A helical tyrosine stands out on the target, a redoxin domain-containing protein from an unclassified Alteromonas. The starting antibody Fv surrounds this ring with side chains from both its heavy chain (HC) and light chain (LC).

Target: MFKKLTPLYFALSLILVSSPSWGASLYSIKLDSLTQLDTIALEDYQNKILVLTIFEPECPWCMKQFKALEALYTNCDSKLQPIGIGLGSIKGLKAIVYRTKITFPAGQASTEFIALVGQPQATPFSIIVDESGQLITSFQGYIPLEKLEYAFQDICA

Starting Fv: VH: EVKLEESGGGLVQPGGSMKLSCVASGFSRGLRLVNWVRQSPEKGLEWVAEIRSASKGYGTHYAESVKGRFTISRDDSKSSVYLQMNNLRPEDTGIYYCTRILVIGLSYWGQGTLVTVSA VL: DIVLTQSPASLAVSLGQRATISCRASESVYKSGFEFLNWFQQKPGQPPKLLIYSAKFLQSGVPARFSGSGSGTDFSLNIHPMEEDDIAMYFCQQEKSKSWTFGGGTKLEIK

Predicted starting complex, target first:
Amino acid sequence: MFKKLTPLYFALSLILVSSPSWGASLYSIKLDSLTQLDTIALEDYQNKILVLTIFEPECPWCMKQFKALEALYTNCDSKLQPIGIGLGSIKGLKAIVYRTKITFPAGQASTEFIALVGQPQATPFSIIVDESGQLITSFQGYIPLEKLEYAFQDICA
Amino acid sequence: EVKLEESGGGLVQPGGSMKLSCVASGFSRGLRLVNWVRQSPEKGLEWVAEIRSASKGYGTHYAESVKGRFTISRDDSKSSVYLQMNNLRPEDTGIYYCTRILVIGLSYWGQGTLVTVSA
Amino acid sequence: DIVLTQSPASLAVSLGQRATISCRASESVYKSGFEFLNWFQQKPGQPPKLLIYSAKFLQSGVPARFSGSGSGTDFSLNIHPMEEDDIAMYFCQQEKSKSWTFGGGTKLEIK
Repeated sequence: MFKKLTPLYFALSLILVSSPSWGASLYSIKLDSLTQLDTIALEDYQNKILVLTIFEPECPWCMKQFKALEALYTNCDSKLQPIGIGLGSIKGLKAIVYRTKITFPAGQASTEFIALVGQPQATPFSIIVDESGQLITSFQGYIPLEKLEYAFQDICA
Repeated sequence: EVKLEESGGGLVQPGGSMKLSCVASGFSRGLRLVNWVRQSPEKGLEWVAEIRSASKGYGTHYAESVKGRFTISRDDSKSSVYLQMNNLRPEDTGIYYCTRILVIGLSYWGQGTLVTVSA
Repeated sequence: DIVLTQSPASLAVSLGQRATISCRASESVYKSGFEFLNWFQQKPGQPPKLLIYSAKFLQSGVPARFSGSGSGTDFSLNIHPMEEDDIAMYFCQQEKSKSWTFGGGTKLEIK
């Protein structure tokens, strides 16, 4: 038995620290797509601000978050890229994607993604990454469209 | 590393003028919304002014208590924001912070610059 | 403007006990599924630091002994167990209106 380390909350999921190697590791990640037969390669989205939103099956607030992100994305797709990152059953994750009608990518979280980012205590959980792969911030819970629009007004025309 | 540095504070007489500067470094180009917040022992924390991005025409918004006397401006080529303060009053005394919103609230604060308005 | 009234103005709490700070808004700060109410900690000689957003969510790096609750107009910040590192001023802040306002602050000390 090797880990008694109760992650002090940090320790596993809540404290995100980035470095140049963290960004390179992020961009190396590929996810199984929830909408297509191919993979989602995060390297394809370099040079955009990423909004990586972790979601789960049967999550009403995740659905609200996706609808707000879709509205933001519609006006900002050249500079900002939402991506859904699913934890849980593929069937349940696909139901969320279907019901929300998002046009941005959504994939199933990989082992590599969880190792890099950790597993949040609750969903939705979002990570904001700059154009060079550096972590800007993270936040727990639903953020309404008006707050997202205010925050991203510099890049969304 | 994101860093904000204020400068330009000091002692000024009532009715006088002063210009504060805030220099930003380490910021992502896409997240540069800037505010001034001041703090005094008597009034606590008070939001003062906001300046928006170039894509929003550098729109400004002011607290009622400073409207008409203060002007916020920016020079993106110098990564700087300014607060021109005219017709200063004793109640404008305080520590002036420049702050930036990331997505959640006022996430970045400088160390502040002291403005003292006194005869 | 939305007026935020904090109570108490000063609070002394023994180590290991619970500290509770209240914030009341003159009108609801709820909109579109979000409480536009934040909590800040300010230690002497430092700028304010964001602790809690949307009434209840901890900012990254904030210890789990901090918690927030409430909705609409009535909010609380709780610290349990109280530690020496928690000696500071605490402010609530609303961002529902464009003219952001802050509470008057609460000075938290060790009893």

All complexes here are modeled, and the binding outcomes drawn from them are predictions, not measurements. Numbering is sequential along each chain; binder residues carry HC or LC, and the others belong to the target. Each mutant is built from and compared with the reference, the best design so far.

## Mutant 1: HC 33 and 53

HC L33P + S53T, in CDR-H1 and CDR-H2, ranks better than the start and becomes the reference. Proline keeps leucine's contacts with Y150 and Q153. Threonine trades serine's hydrogen bond to D154 for hydrogen bonding and packing with Q153, while HC R32 switches from a backbone hydrogen bond to a salt bridge with D154. Closer engagement of Q153 may help, but neither replacement is tested alone.

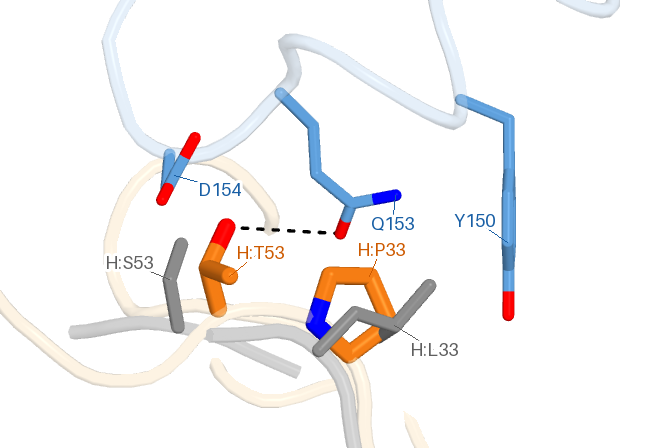
HC L33P + S53T beside Y150, Q153 and D154, with old side chains gray, new ones orange and target residues blue. Throughout, dashed lines are the polar contacts of just the one model drawn; the text follows the consensus of the predictions, so the two can differ.

## Mutant 2: HC 50 and 103, LC 34

HC E50Y + HC V103N + LC F34V scores far below the reference. No reliable pose emerges, so only the old contacts offer clues. The CDR-H2 glutamate hydrogen-bonds to Y150, the CDR-H3 valine rests against T137, F139, A151 and F152, and the CDR-L1 phenylalanine covers I143, P144 and K147. Disturbing any of these could be costly.

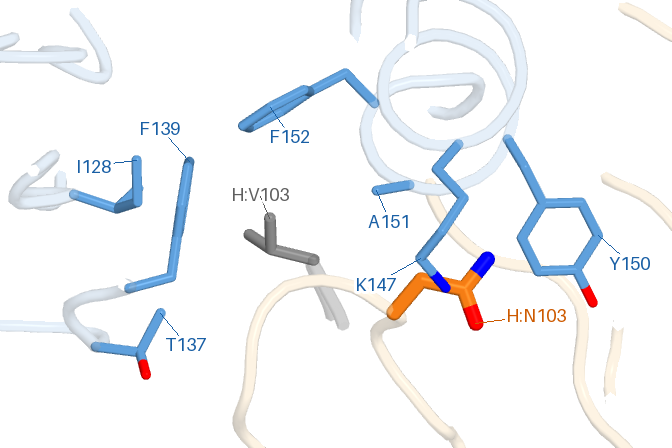
HC V103N, laid onto the reference pose, near F139, A151 and F152.

## Mutant 3: HC 34

The predicted effect of HC V34M, in CDR-H1, is negative. Neither valine nor the longer methionine touches the target consistently, so the contacts leave this result unexplained.

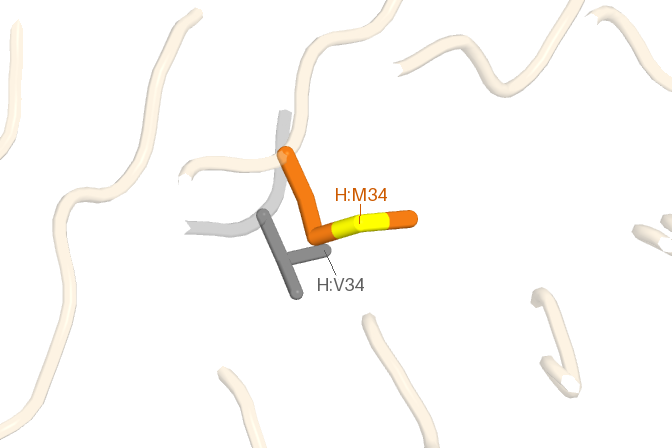
HC V34M, with no target residue near enough to draw.

## Mutant 4: LC 34

LC F34Y is computed to be favorable and is carried forward. Tyrosine lies against I143, P144 and K147 just as phenylalanine does, preserving a broad ring face suited to these side chains' hydrocarbon surfaces. Its hydroxyl shows no new hydrogen bond to the target, and HC R32 loses packing with D154, so the source of the gain is unclear.

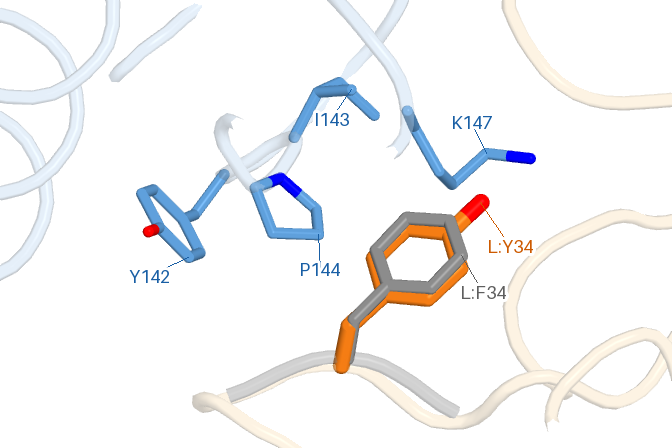
LC F34Y beside Y142, I143, P144 and K147.

## Mutant 5: HC 29, LC 34

HC R29F + LC Y34T ranks far worse. In CDR-H1, arginine forms a salt bridge with E131 and touches I155, though it sits near the positive K79; phenylalanine finds no lasting partner. Threonine only grazes P144. The HC R32 salt bridge to D154 and HC N35 hydrogen bond to Y150 also disappear, spreading the losses across both chains.

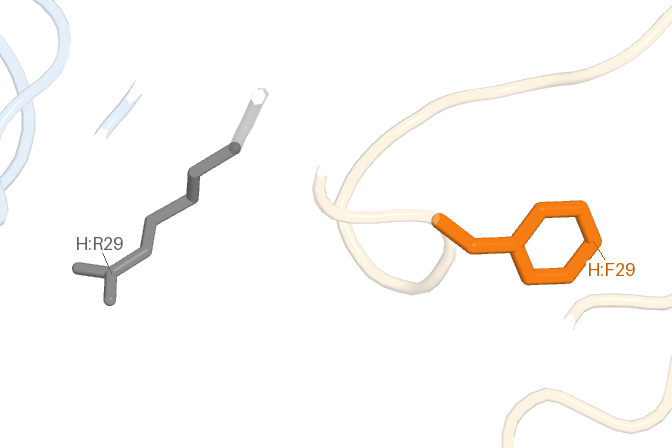
HC R29F, with the old binder laid onto the new pose and no target residue close enough to show.

## Mutant 6: LC 34

LC Y34N is computed to be strongly unfavorable. Asparagine hydrogen-bonds to the Y142 backbone but gives up the ring's contacts with I143, P144 and K147. LC F36 reaches P144, while HC L102 leaves T137. A small polar group seems a poor substitute for aromatic packing.

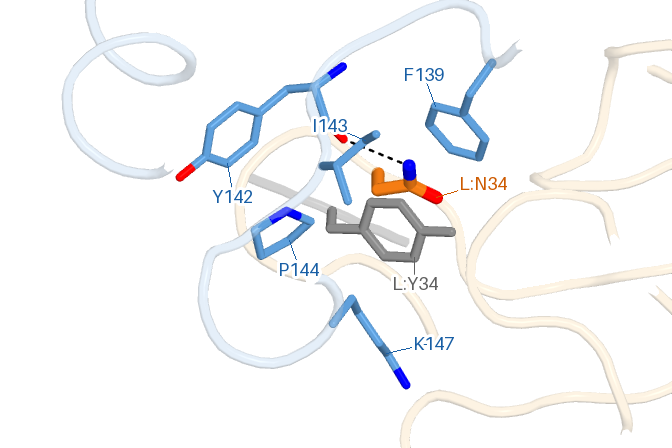
LC Y34N near Y142, I143, P144 and K147.

## Mutant 7: LC 34

LC Y34T alone scores far below the reference. Threonine likewise exchanges the ring's packing for a hydrogen bond to the Y142 backbone. LC F36 again meets P144, and HC I104 loses F139. This replacement could account for much of mutant 5's decline.

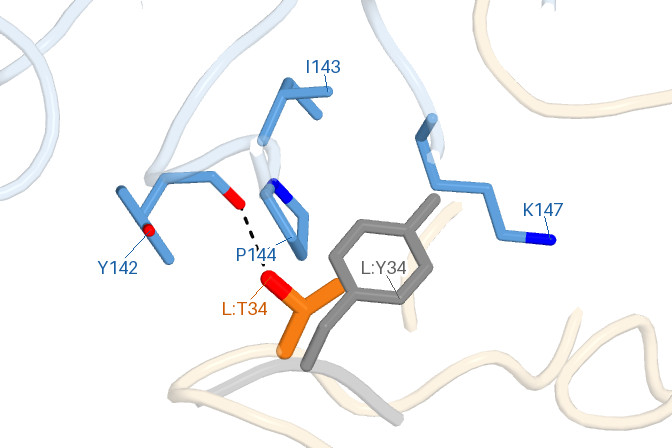
LC Y34T with Y142, I143, P144 and K147.

## Mutant 8: HC 29 and 102

HC R29K + L102F ranks about level with the reference and is not kept. Lysine retains the charge but loses the salt bridge, merely brushing E131 and D154. In CDR-H3, phenylalanine keeps leucine's contact with I136 but not T137. Unless the effects offset each other, neither lost contact appears essential.

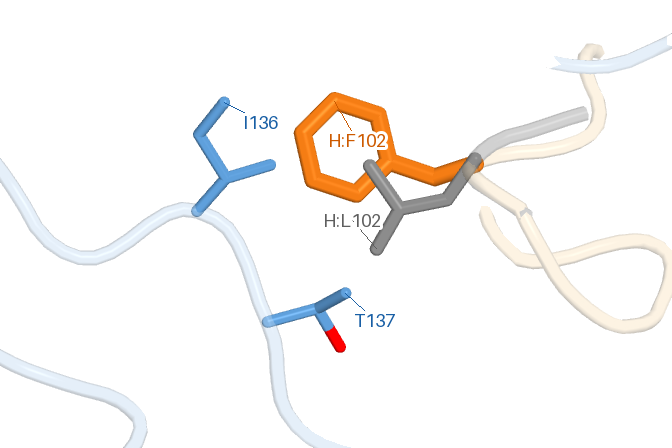
HC L102F beside I136 and T137.

## Mutant 9: HC 33 and 104

For HC P33L + I104L, the predicted effect is negative. The restored CDR-H1 leucine keeps Y150 and Q153 and adds A151, and the CDR-H3 leucine still meets F139, though HC L102 loses T137. Such similar contacts explain little; proline's rigidity or isoleucine's branching may support the loop shapes.

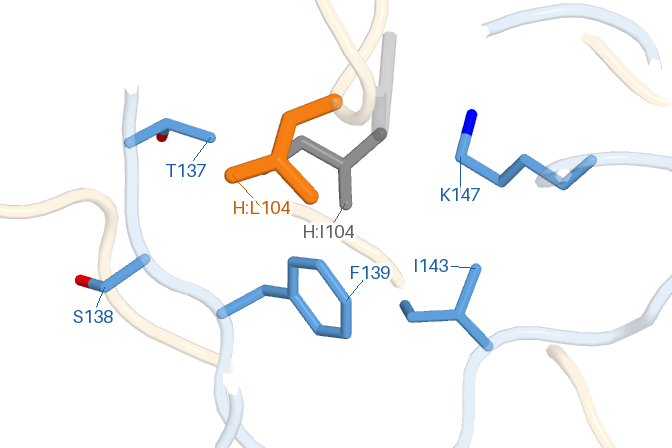
HC I104L near T137, F139, I143 and K147.

## Mutant 10: HC 104, LC 53

HC I104G + LC Y53S ranks much worse. Glycine removes the side chain resting on F139, leaving only faint contact there and at K147. Serine, in the LC framework, still touches F139 but lacks tyrosine's hydrogen bond to the Q140 backbone. HC V103 picks up I128 and I143, apparently too little to compensate for shrinking both residues.

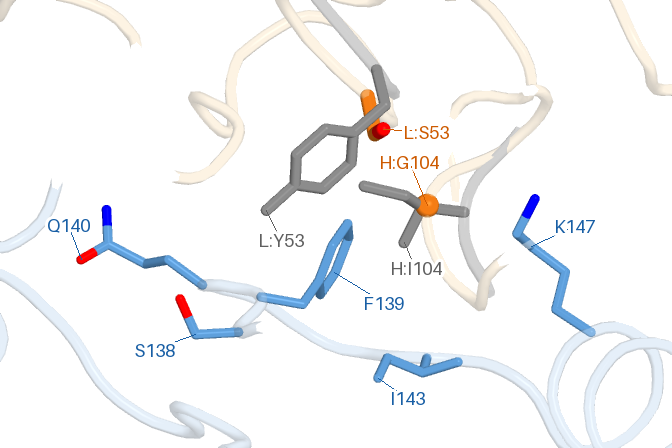
HC I104G + LC Y53S around F139, Q140, I143 and K147.

## Mutant 11: LC 36

LC F36Y, in CDR-L1, is computed to be roughly neutral, and the reference stands. Either ring leans on K147, and the added hydroxyl gains no target partner.

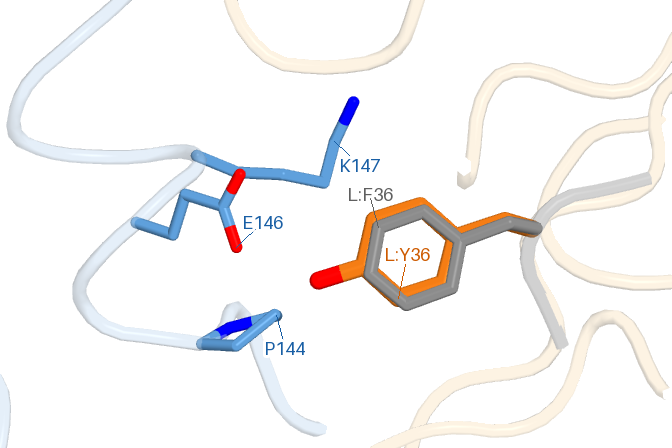
LC F36Y beside P144, E146 and K147.

## Mutant 12: HC 31 and 103, LC 53

HC L31F + HC V103D + LC Y53F has a strongly negative predicted effect. HC 31, in CDR-H1, makes no stable contact before or after. Aspartate scarcely reaches A151, where valine fits against both F139 and A151. LC F53 touches F139 and I143 but cannot hydrogen-bond to Q140 through its side chain. The pose shifts, and HC contacts with I136, Y150 and Q153 are lost. A charge in a hydrophobic patch is a plausible cause, though it is not isolated.

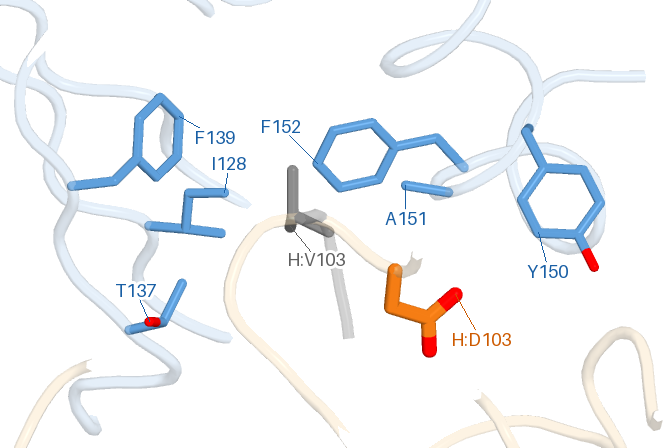
HC V103D near F139, Y150, A151 and F152.

## Mutant 13: HC 29

HC R29L scores about the same as the reference and is not retained. Leucine exchanges the E131 salt bridge and I155 contact for I49, I128 and I136, and removes the charge near K79. HC R32 also loses its salt bridge to D154. Hydrophobic gains may balance the lost ion pairs.

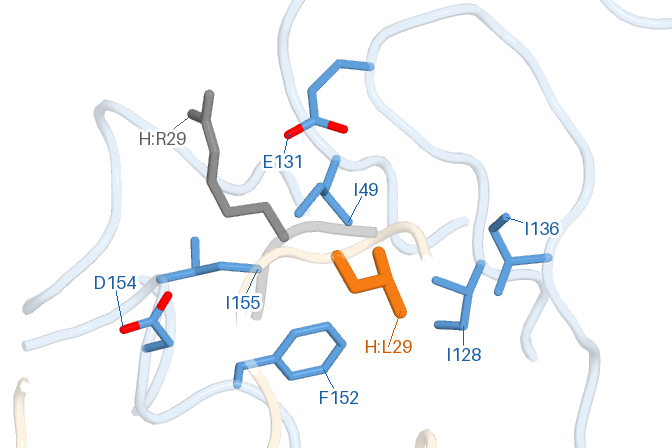
HC R29L among I49, I128, E131, I136 and I155.

## Mutant 14: LC 32, 33 and 59

LC S32D + G33D + Q59N scores above the reference and replaces it. In CDR-L1, where glycine only skims W61 and Y142, LC D33 settles against both and forms a salt bridge with K64. LC D32 swaps serine's light contact with Y142 and P144 for a potentially repulsive position near E146. LC 59, in CDR-L2, has no persistent contact either way. Elsewhere, HC I104 gains a backbone hydrogen bond to K147, and LC Y53 loses F139. LC D33 is the likeliest contributor, but the replacements are tested only together.

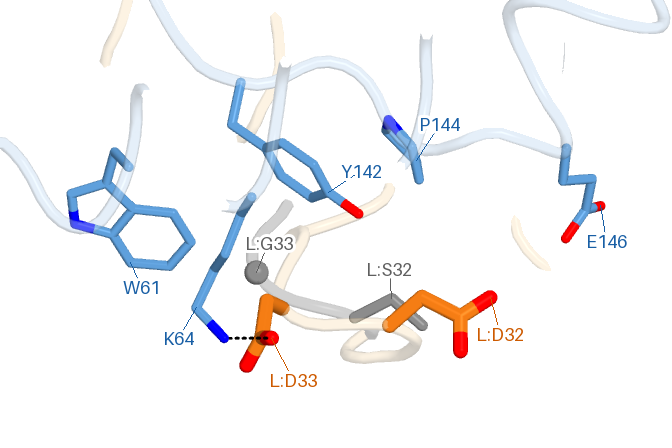
LC S32D + G33D with W61, K64, Y142, P144 and E146.

## The resulting design

Mutant 14 is the overall best, carrying HC L33P + S53T and LC S32D + G33D + F34Y + Q59N. It ranks far better than the start, with a confidently predicted interface.

Final Fv: VH: EVKLEESGGGLVQPGGSMKLSCVASGFSRGLRPVNWVRQSPEKGLEWVAEIRTASKGYGTHYAESVKGRFTISRDDSKSSVYLQMNNLRPEDTGIYYCTRILVIGLSYWGQGTLVTVSA VL: DIVLTQSPASLAVSLGQRATISCRASESVYKDDYEFLNWFQQKPGQPPKLLIYSAKFLNSGVPARFSGSGSGTDFSLNIHPMEEDDIAMYFCQQEKSKSWTFGGGTKLEIK

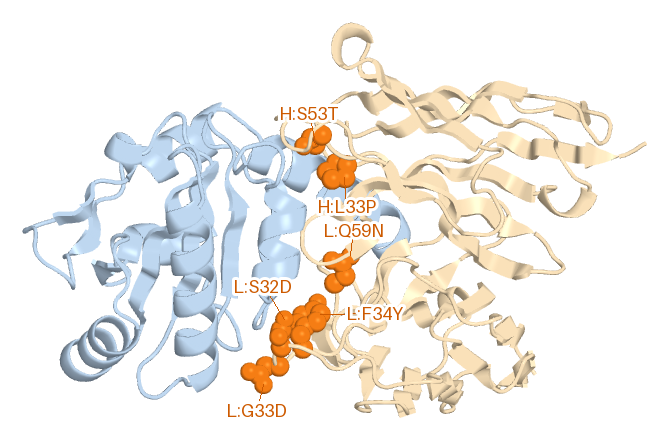
The whole final complex, with the target pale blue, the binder pale orange and side chains changed from the start as orange spheres.

## What this target wants

The predictions most clearly favor an aromatic ring at LC 34 over I143, P144 and K147, with tyrosine ahead of phenylalanine. Combined replacements suggest keeping branched hydrophobic residues at HC 103 and 104 against F139, and tyrosine at LC 53 for the Q140 backbone. They also support HC P33 and HC T53 along Y150, Q153 and D154, and an acid at LC 33 facing K64.

The best model retains hydrogen bonds from HC N35 and HC E50 to Y150, and salt bridges from LC K31 to E146 and LC E95 to K147, none tested separately. HC 29 tolerates leucine, and LC 36 tyrosine. The predictions argue against small polar residues at LC 34, methionine at HC 34 and, less certainly, polarity or charge at HC 103 and loss of bulk at HC 104 or LC 53.